Interviewer: The target is the sporulation protein YabP, from Clostridiaceae, possibly just one domain of it.

Its sequence is: MESKKEMNVEEKKSNLTLQNRKKLQVSGVQEVISFNEEEIILSTSLGGLNIKGQNLKMNKLDVNNGELNITGTINSCIYRSNKKPEKKDTILSRLFR

The starting design, a 63-residue minibinder, is: NNKFEIEFDEVSDKSALLIALALRLKRLNISPEEIEEKIKMMEGFSEEELREMLEYLREIRNQ

Predicted structure:
Amino acid sequence: MESKKEMNVEEKKSNLTLQNRKKLQVSGVQEVISFNEEEIILSTSLGGLNIKGQNLKMNKLDVNNGELNITGTINSCIYRSNKKPEKKDTILSRLFR
Amino acid sequence: NNKFEIEFDEVSDKSALLIALALRLKRLNISPEEIEEKIKMMEGFSEEELREMLEYLREIRNQ
């Protein structure tokens, strides 16, 4: 959900901004699970995010908002949704689909 | 007003490890100011030492 003025009431926010397939900005990043030049796996406030590409580099981190700047050639960005747990976060996850 | 930014002129496996470490420290409730200070100190560590440190911090529960 990349609403420009969607001021939602949920406290968890994470946005993806992709420019020219070369610059990817991800906000709400909680952890870098793994990284290499072809794949970066992140944990975000909206779930896991698998980024695939070529020459992927992490250039900059804004610690306050967990905003991570990635450069390289971006092939795909795939959110991994966890459907198994019936915890309270599962309800919020459904609202963001 | 982006006082707690970590940016690298030369991007490498080491700088990526430092970013991963910064995020892990944040999950452990370390303040952004302290994170920036610790990351600056860790720039002096070897890549192998940074990988070991990241592995160690990932075993610590964040609550």
């Amino acid at each position: 959900m990349e609403s420009k003025k969607e001021m939602n009431v949920e406290e968890k926010k994470s946005n993806l901004t992709l420019q020219n397939r070369k610059k990817l900005q991800v906000s709400g990043v909680q952890e870098v699970i793994s990284f290499n030049e072809e794949e970066i796996i992140l944990s975000t406030s909206l779930g896991g995010l698998n980024i695939k590409g070529q020459n992927l580099k992490m250039n900059k981190l804004d610690v306050n908002n967990g905003e991570l700047n990635i450069t390289g050639t971006i092939n795909s960005c795939i959110y991994r949704s966890n459907k198994k747990p019936e915890k309270k976060d599962t309800i919020l996850s459904r609202l963001f689909r | 007003n982006n006082k707690f930014e970590i940016e690298f002129d030369e991007v490498s496996d080491k700088s990526a490890l430092l970013i991963a470490l910064a995020l892990r420290l944040k999950r452990l409730n370390i303040s952004p100011e302290e994170i920036e200070e610790k990351i600056k100190m860790m720039e002096g560590f070897s890549e192998e030492e940074l990988r070991e440190m990241l592995e160690y911090l990932r075993e610590i529960r964040n609550q």

Where does it sit?

Designer: Its first strand pairs with the target backbone along N59 to V63, while its first helix covers a largely hydrophobic patch including V29, V32, F35, M58, L61 and L68. All structures and outcomes here come from computer prediction, with nothing measured at the bench.

Interviewer: Every mutation is in the binder, and each mutant is compared with the current lead. Take E5→I + K26→R. E5 forms a salt bridge with target K60 but lies near the like-charged D62; K26 hydrogen-bonds to the backbone of target V63 and N64.

Designer: This mutant is predicted to bind better and becomes the current lead. I5 still rests on K60 and D62, giving up the salt bridge but also the repulsion. R26 keeps the hydrogen bonds and reaches N65. Either could be responsible.

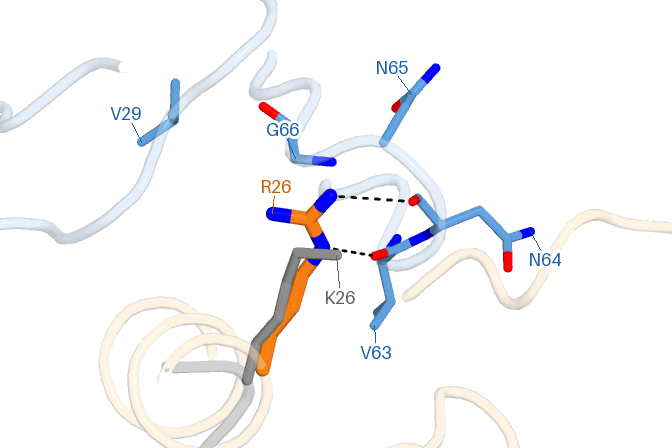
K26→R near target V63, N64 and N65, with the old side chain gray, the new one orange and target residues blue. Each close-up shows one of several predicted models, with close polar atoms joined by dashes; some don't hold up in repeat predictions, and the text doesn't count them.

Interviewer: And E7→P + R24→H? E7 lies against target K60, and R24 pairs with target E31.

Designer: Predicted binding is far worse, with no reliable placement of the binder. Proline lacks a backbone NH and probably disrupts the strand, though histidine may contribute.

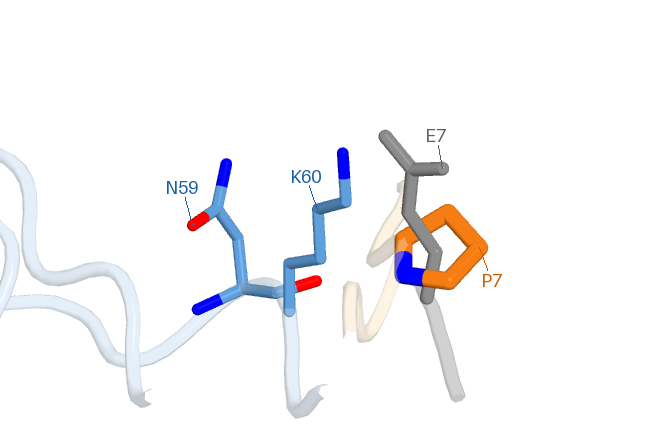
E7→P, overlaid on the earlier pose, near target N59 and K60.

Interviewer: What about I6→V + D13→I? I6 bonds to the backbone of target L61 and touches V63; D13 only grazes target F35.

Designer: It is predicted to bind worse. I13 still only grazes F35, and V6 keeps the backbone bond but loses V63, so valine may be too short.

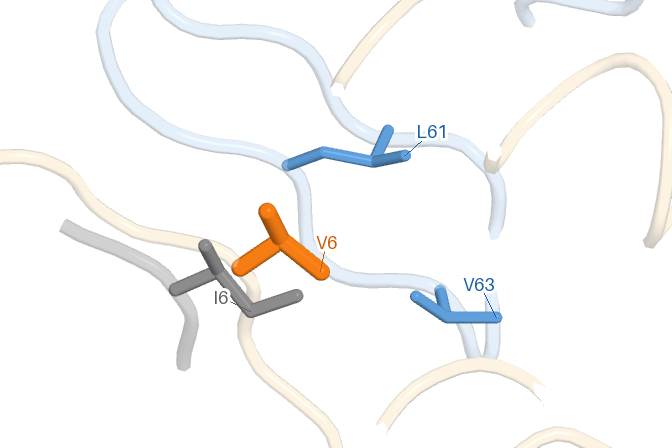
I6→V near target L61 and V63.

Interviewer: In F4→T + S15→D, F4 has a backbone bond to target V63, and S15 brushes target M58.

Designer: The pair is expected to bind far worse. T4 has no lasting contact, suggesting that end of the strand comes loose. D15 still brushes M58, perhaps placing charge unhelpfully near a hydrophobic residue.

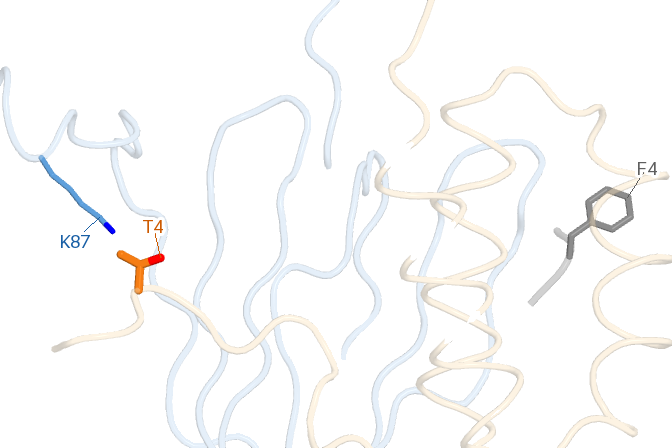
F4→T near target K87, with the old binder overlaid on the new pose.

Interviewer: How about K3→E + R24→H? K3 rests on target D62, and R24 has its salt bridge to target E31.

Designer: Far worse binding is predicted, and the binder shifts. E3 only skims N64, and H24 skims E31. Removing two positive charges near acidic residues, and adding a negative one, is a plausible cause.

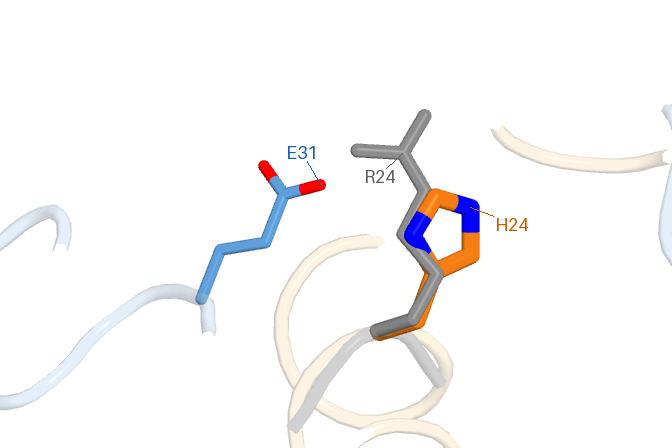
R24→H near target E31, with the old binder overlaid on the new pose.

Interviewer: Consider I6→T + R26→Q. I6 touches target V63, and R26 bonds to the backbone of V63 and N64.

Designer: This one is predicted to bind far worse. T6 loses its packing on V63, while Q26 loses the N64 bond and the N65 contact. Both side chains may lack the reach.

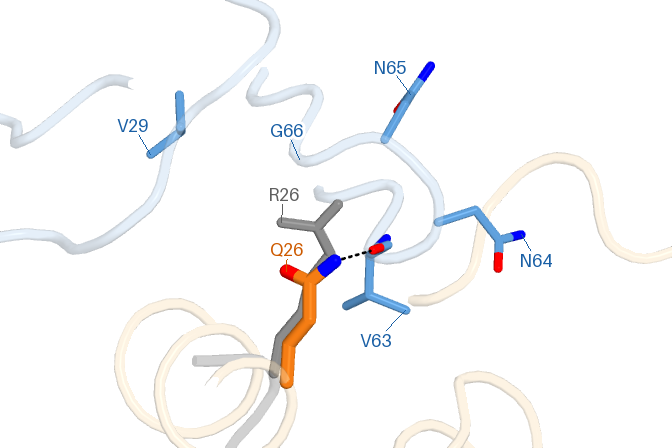
R26→Q near target V63, N64 and N65.

Interviewer: What happens with K3→F + F4→L, at the contact with target D62 and the backbone bond to V63?

Designer: Modelled binding is worse. L4 keeps the bond and adds packing on V63, but F3 moves to N64. Losing the lysine beside D62 may outweigh the gain.

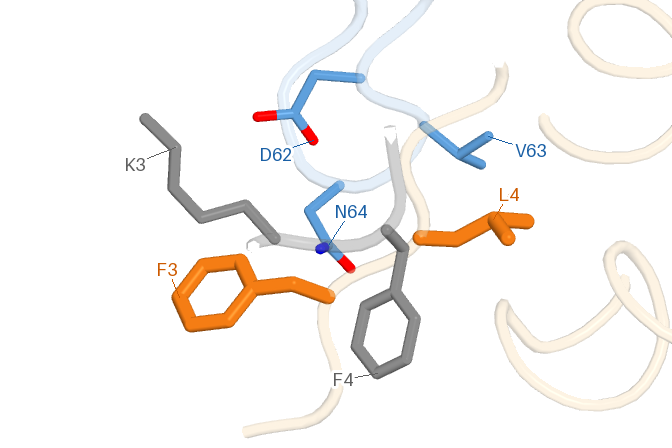
K3→F + F4→L near target D62, V63 and N64.

Interviewer: And K3→R + L23→M? K3 touches target D62, while L23 sits on target V29, E31 and L61.

Designer: That is predicted to bind worse. M23 additionally reaches Q30 and V32, but R3 finds no steady partner, so positive charge alone may not suffice there.

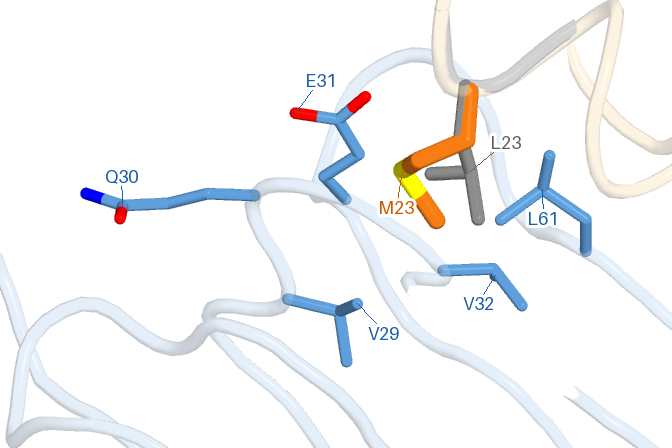
L23→M near target V29, E31 and L61, with the old binder overlaid on the new pose.

Interviewer: L17→F + L23→V alters that same leucine, plus one lying on target F35.

Designer: Predicted binding is about the same, so the current lead stays. F17 remains on F35, and V23 trades V29 for Q30 and V32, while binder I19 slips off L61 and L68. Gains and losses may cancel.

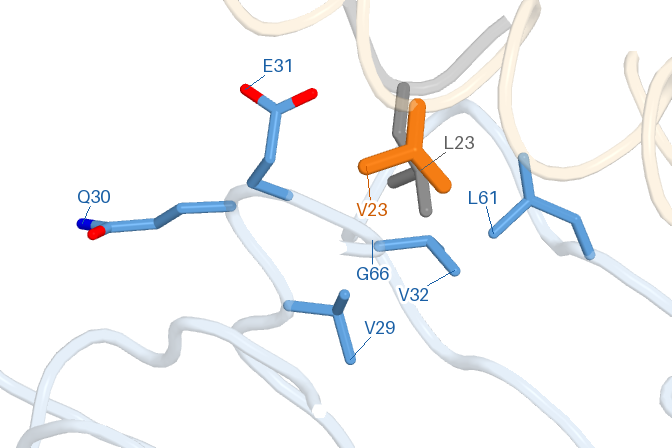
L23→V near target V29, Q30, V32 and L61.

Interviewer: In F8→N + R61→G, F8 bonds to the backbone of target N59, and binder R61 pairs with target E31.

Designer: The prediction is worse binding. N8 keeps the backbone bond, but the salt bridge disappears. Glycine might also weaken the helix, and losing phenylalanine could loosen the fold.

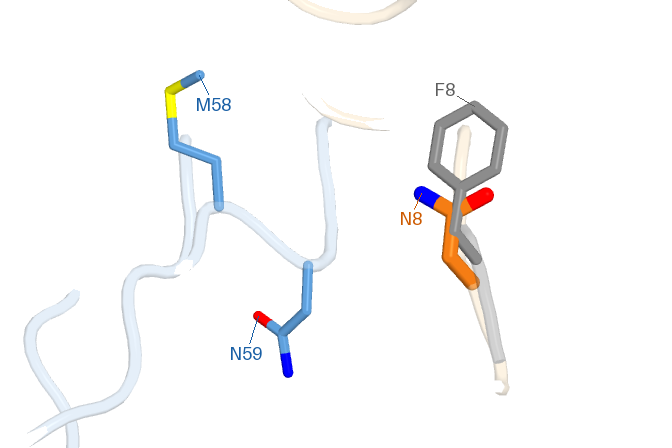
F8→N near target M58 and N59.

Interviewer: What of N2→P + R27→Q? N2 has no consistent target contact, and in the current lead R27 leans on target Q30.

Designer: It is predicted to bind better and takes over as the current lead. P2 stays free, Q27 only brushes Q30 and E31, and binder R24 even loses its salt bridge. The contacts don't explain this gain.

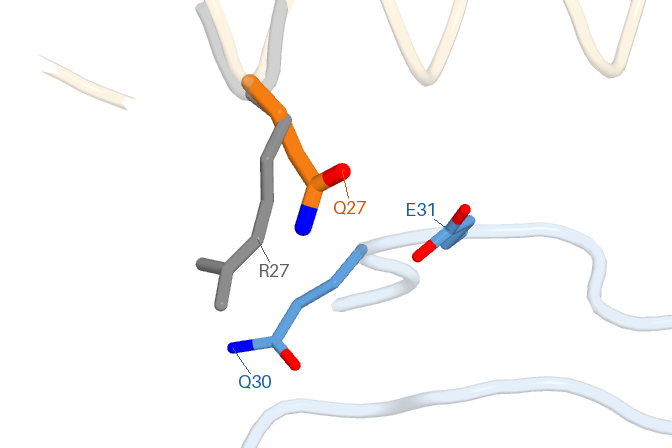
R27→Q near target Q30 and E31.

Interviewer: Take I19→M + R26→Q. I19 nestles against target M58, L61 and L68; R26 holds the backbone of target V63 and N64.

Designer: Binding is predicted to be far worse. M19 leaves L68 for N59 and K60, and binder F8 loses its backbone bond. Q26 again drops the N64 bond, which hints that arginine matters, although glutamine never appears alone.

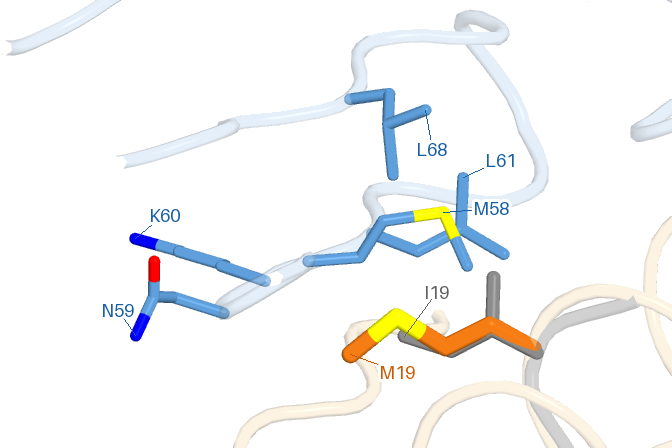
I19→M near target M58, L61 and L68, with the old binder overlaid on the new pose.

Interviewer: And V11→T + I19→K? V11 covers target K57, M58 and N59, next to I19's patch.

Designer: The mutant is expected to bind far worse, and its position becomes uncertain. Burying lysine among hydrophobic side chains is probably costly, and threonine adds further polarity.

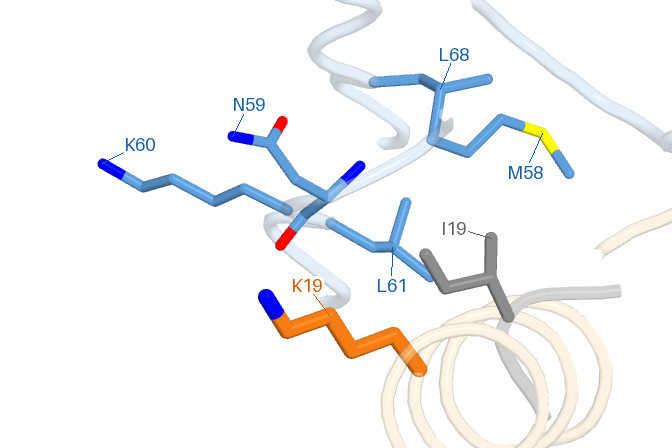
V11→T + I19→K, overlaid on the earlier pose, showing position 19 near target M58, L61 and L68.

Interviewer: With A20→V + R24→S, A20 sits on target V32, and R24 now just grazes target E31.

Designer: Far worse, by prediction. V20 meets F35 and I91, S24 meets L92, and binder R58 loses its hold on E31 and V32. Valine may be too bulky, displacing the helix.

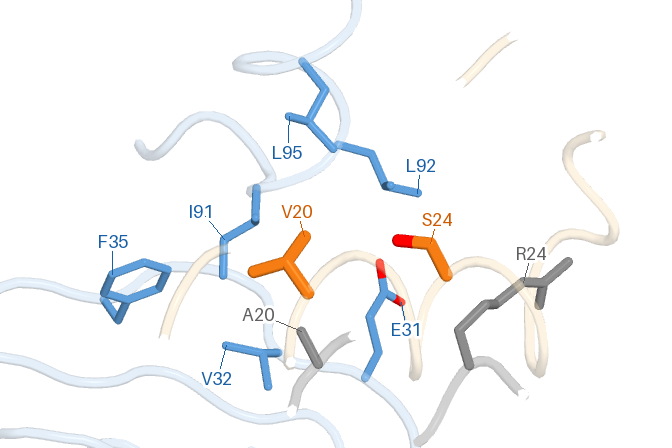
A20→V + R24→S among target E31, V32, F35, I91 and L92.

Interviewer: How does F4→L + D13→L fare? F4 bonds to target V63 and touches N64; D13 skims target F35.

Designer: It is predicted to bind far worse. L4 keeps both contacts and L13 settles on F35, while binder V11 loses M58. These small changes leave the drop unexplained.

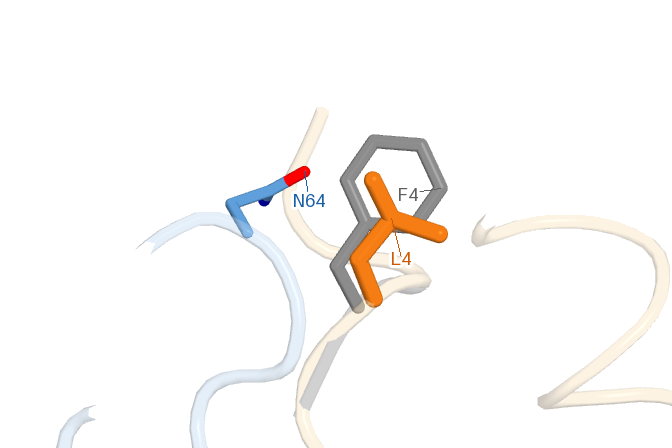
F4→L near target N64.

Interviewer: And F4→V + I6→L? Their backbones pair with target V63 and L61, and their side chains touch N64 and V63, respectively.

Designer: This mutant is predicted to bind better and becomes the current lead. Both backbone bonds persist. V4 packs against V63 and adds a backbone hydrogen bond to N64, L6 touches both L61 and V63, and binder K3 forms a salt bridge with D62. Together they probably seat the strand more snugly.

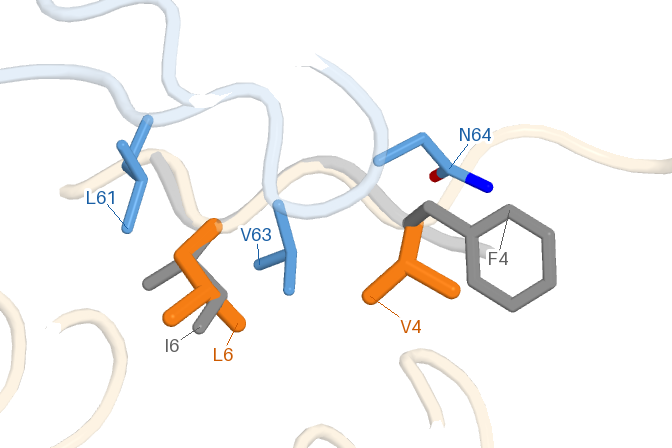
F4→V + I6→L near target L61, V63 and N64.

Interviewer: Which design is best overall?

Designer: That one, carrying N2→P + F4→V + E5→I + I6→L + K26→R + R27→Q. It is predicted to bind far better than the start, with a confidently modelled interface.

Its sequence is: NPKVILEFDEVSDKSALLIALALRLRQLNISPEEIEEKIKMMEGFSEEELREMLEYLREIRNQ

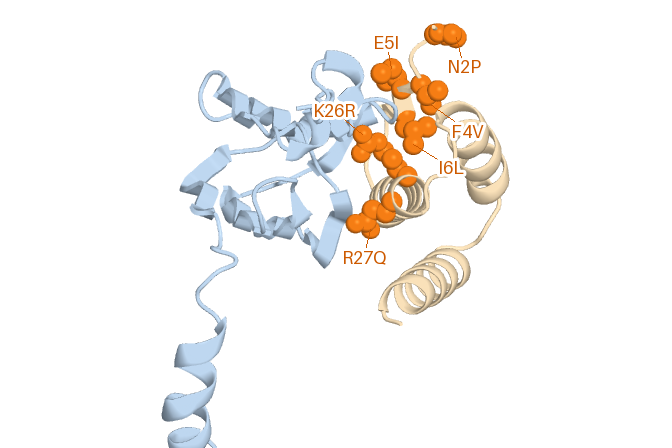
The final complex, with the target pale blue, the binder pale orange and side chains differing from the start as orange spheres.

Interviewer: So what does this target want?

Designer: The predictions favor a binder strand whose positions 4, 6 and 8 pair with target V63, L61 and N59, with hydrophobic V4, I5 and L6, and K3 beside target D62. On the helix, they favor I19 against target M58, L61 and L68, a small A20 against V32, and hydrophobic side chains at 17 and 23. Binder R26 grips the target backbone at V63 and N64, and binder R58 pairs with E31.

Since mutations come in pairs, individual blame is tentative. Still, the predictions argue against proline within the strand, threonine at 4, shorter side chains at 6 or 26, charge at 19, bulk at 20, and large hydrophobic residues at 13.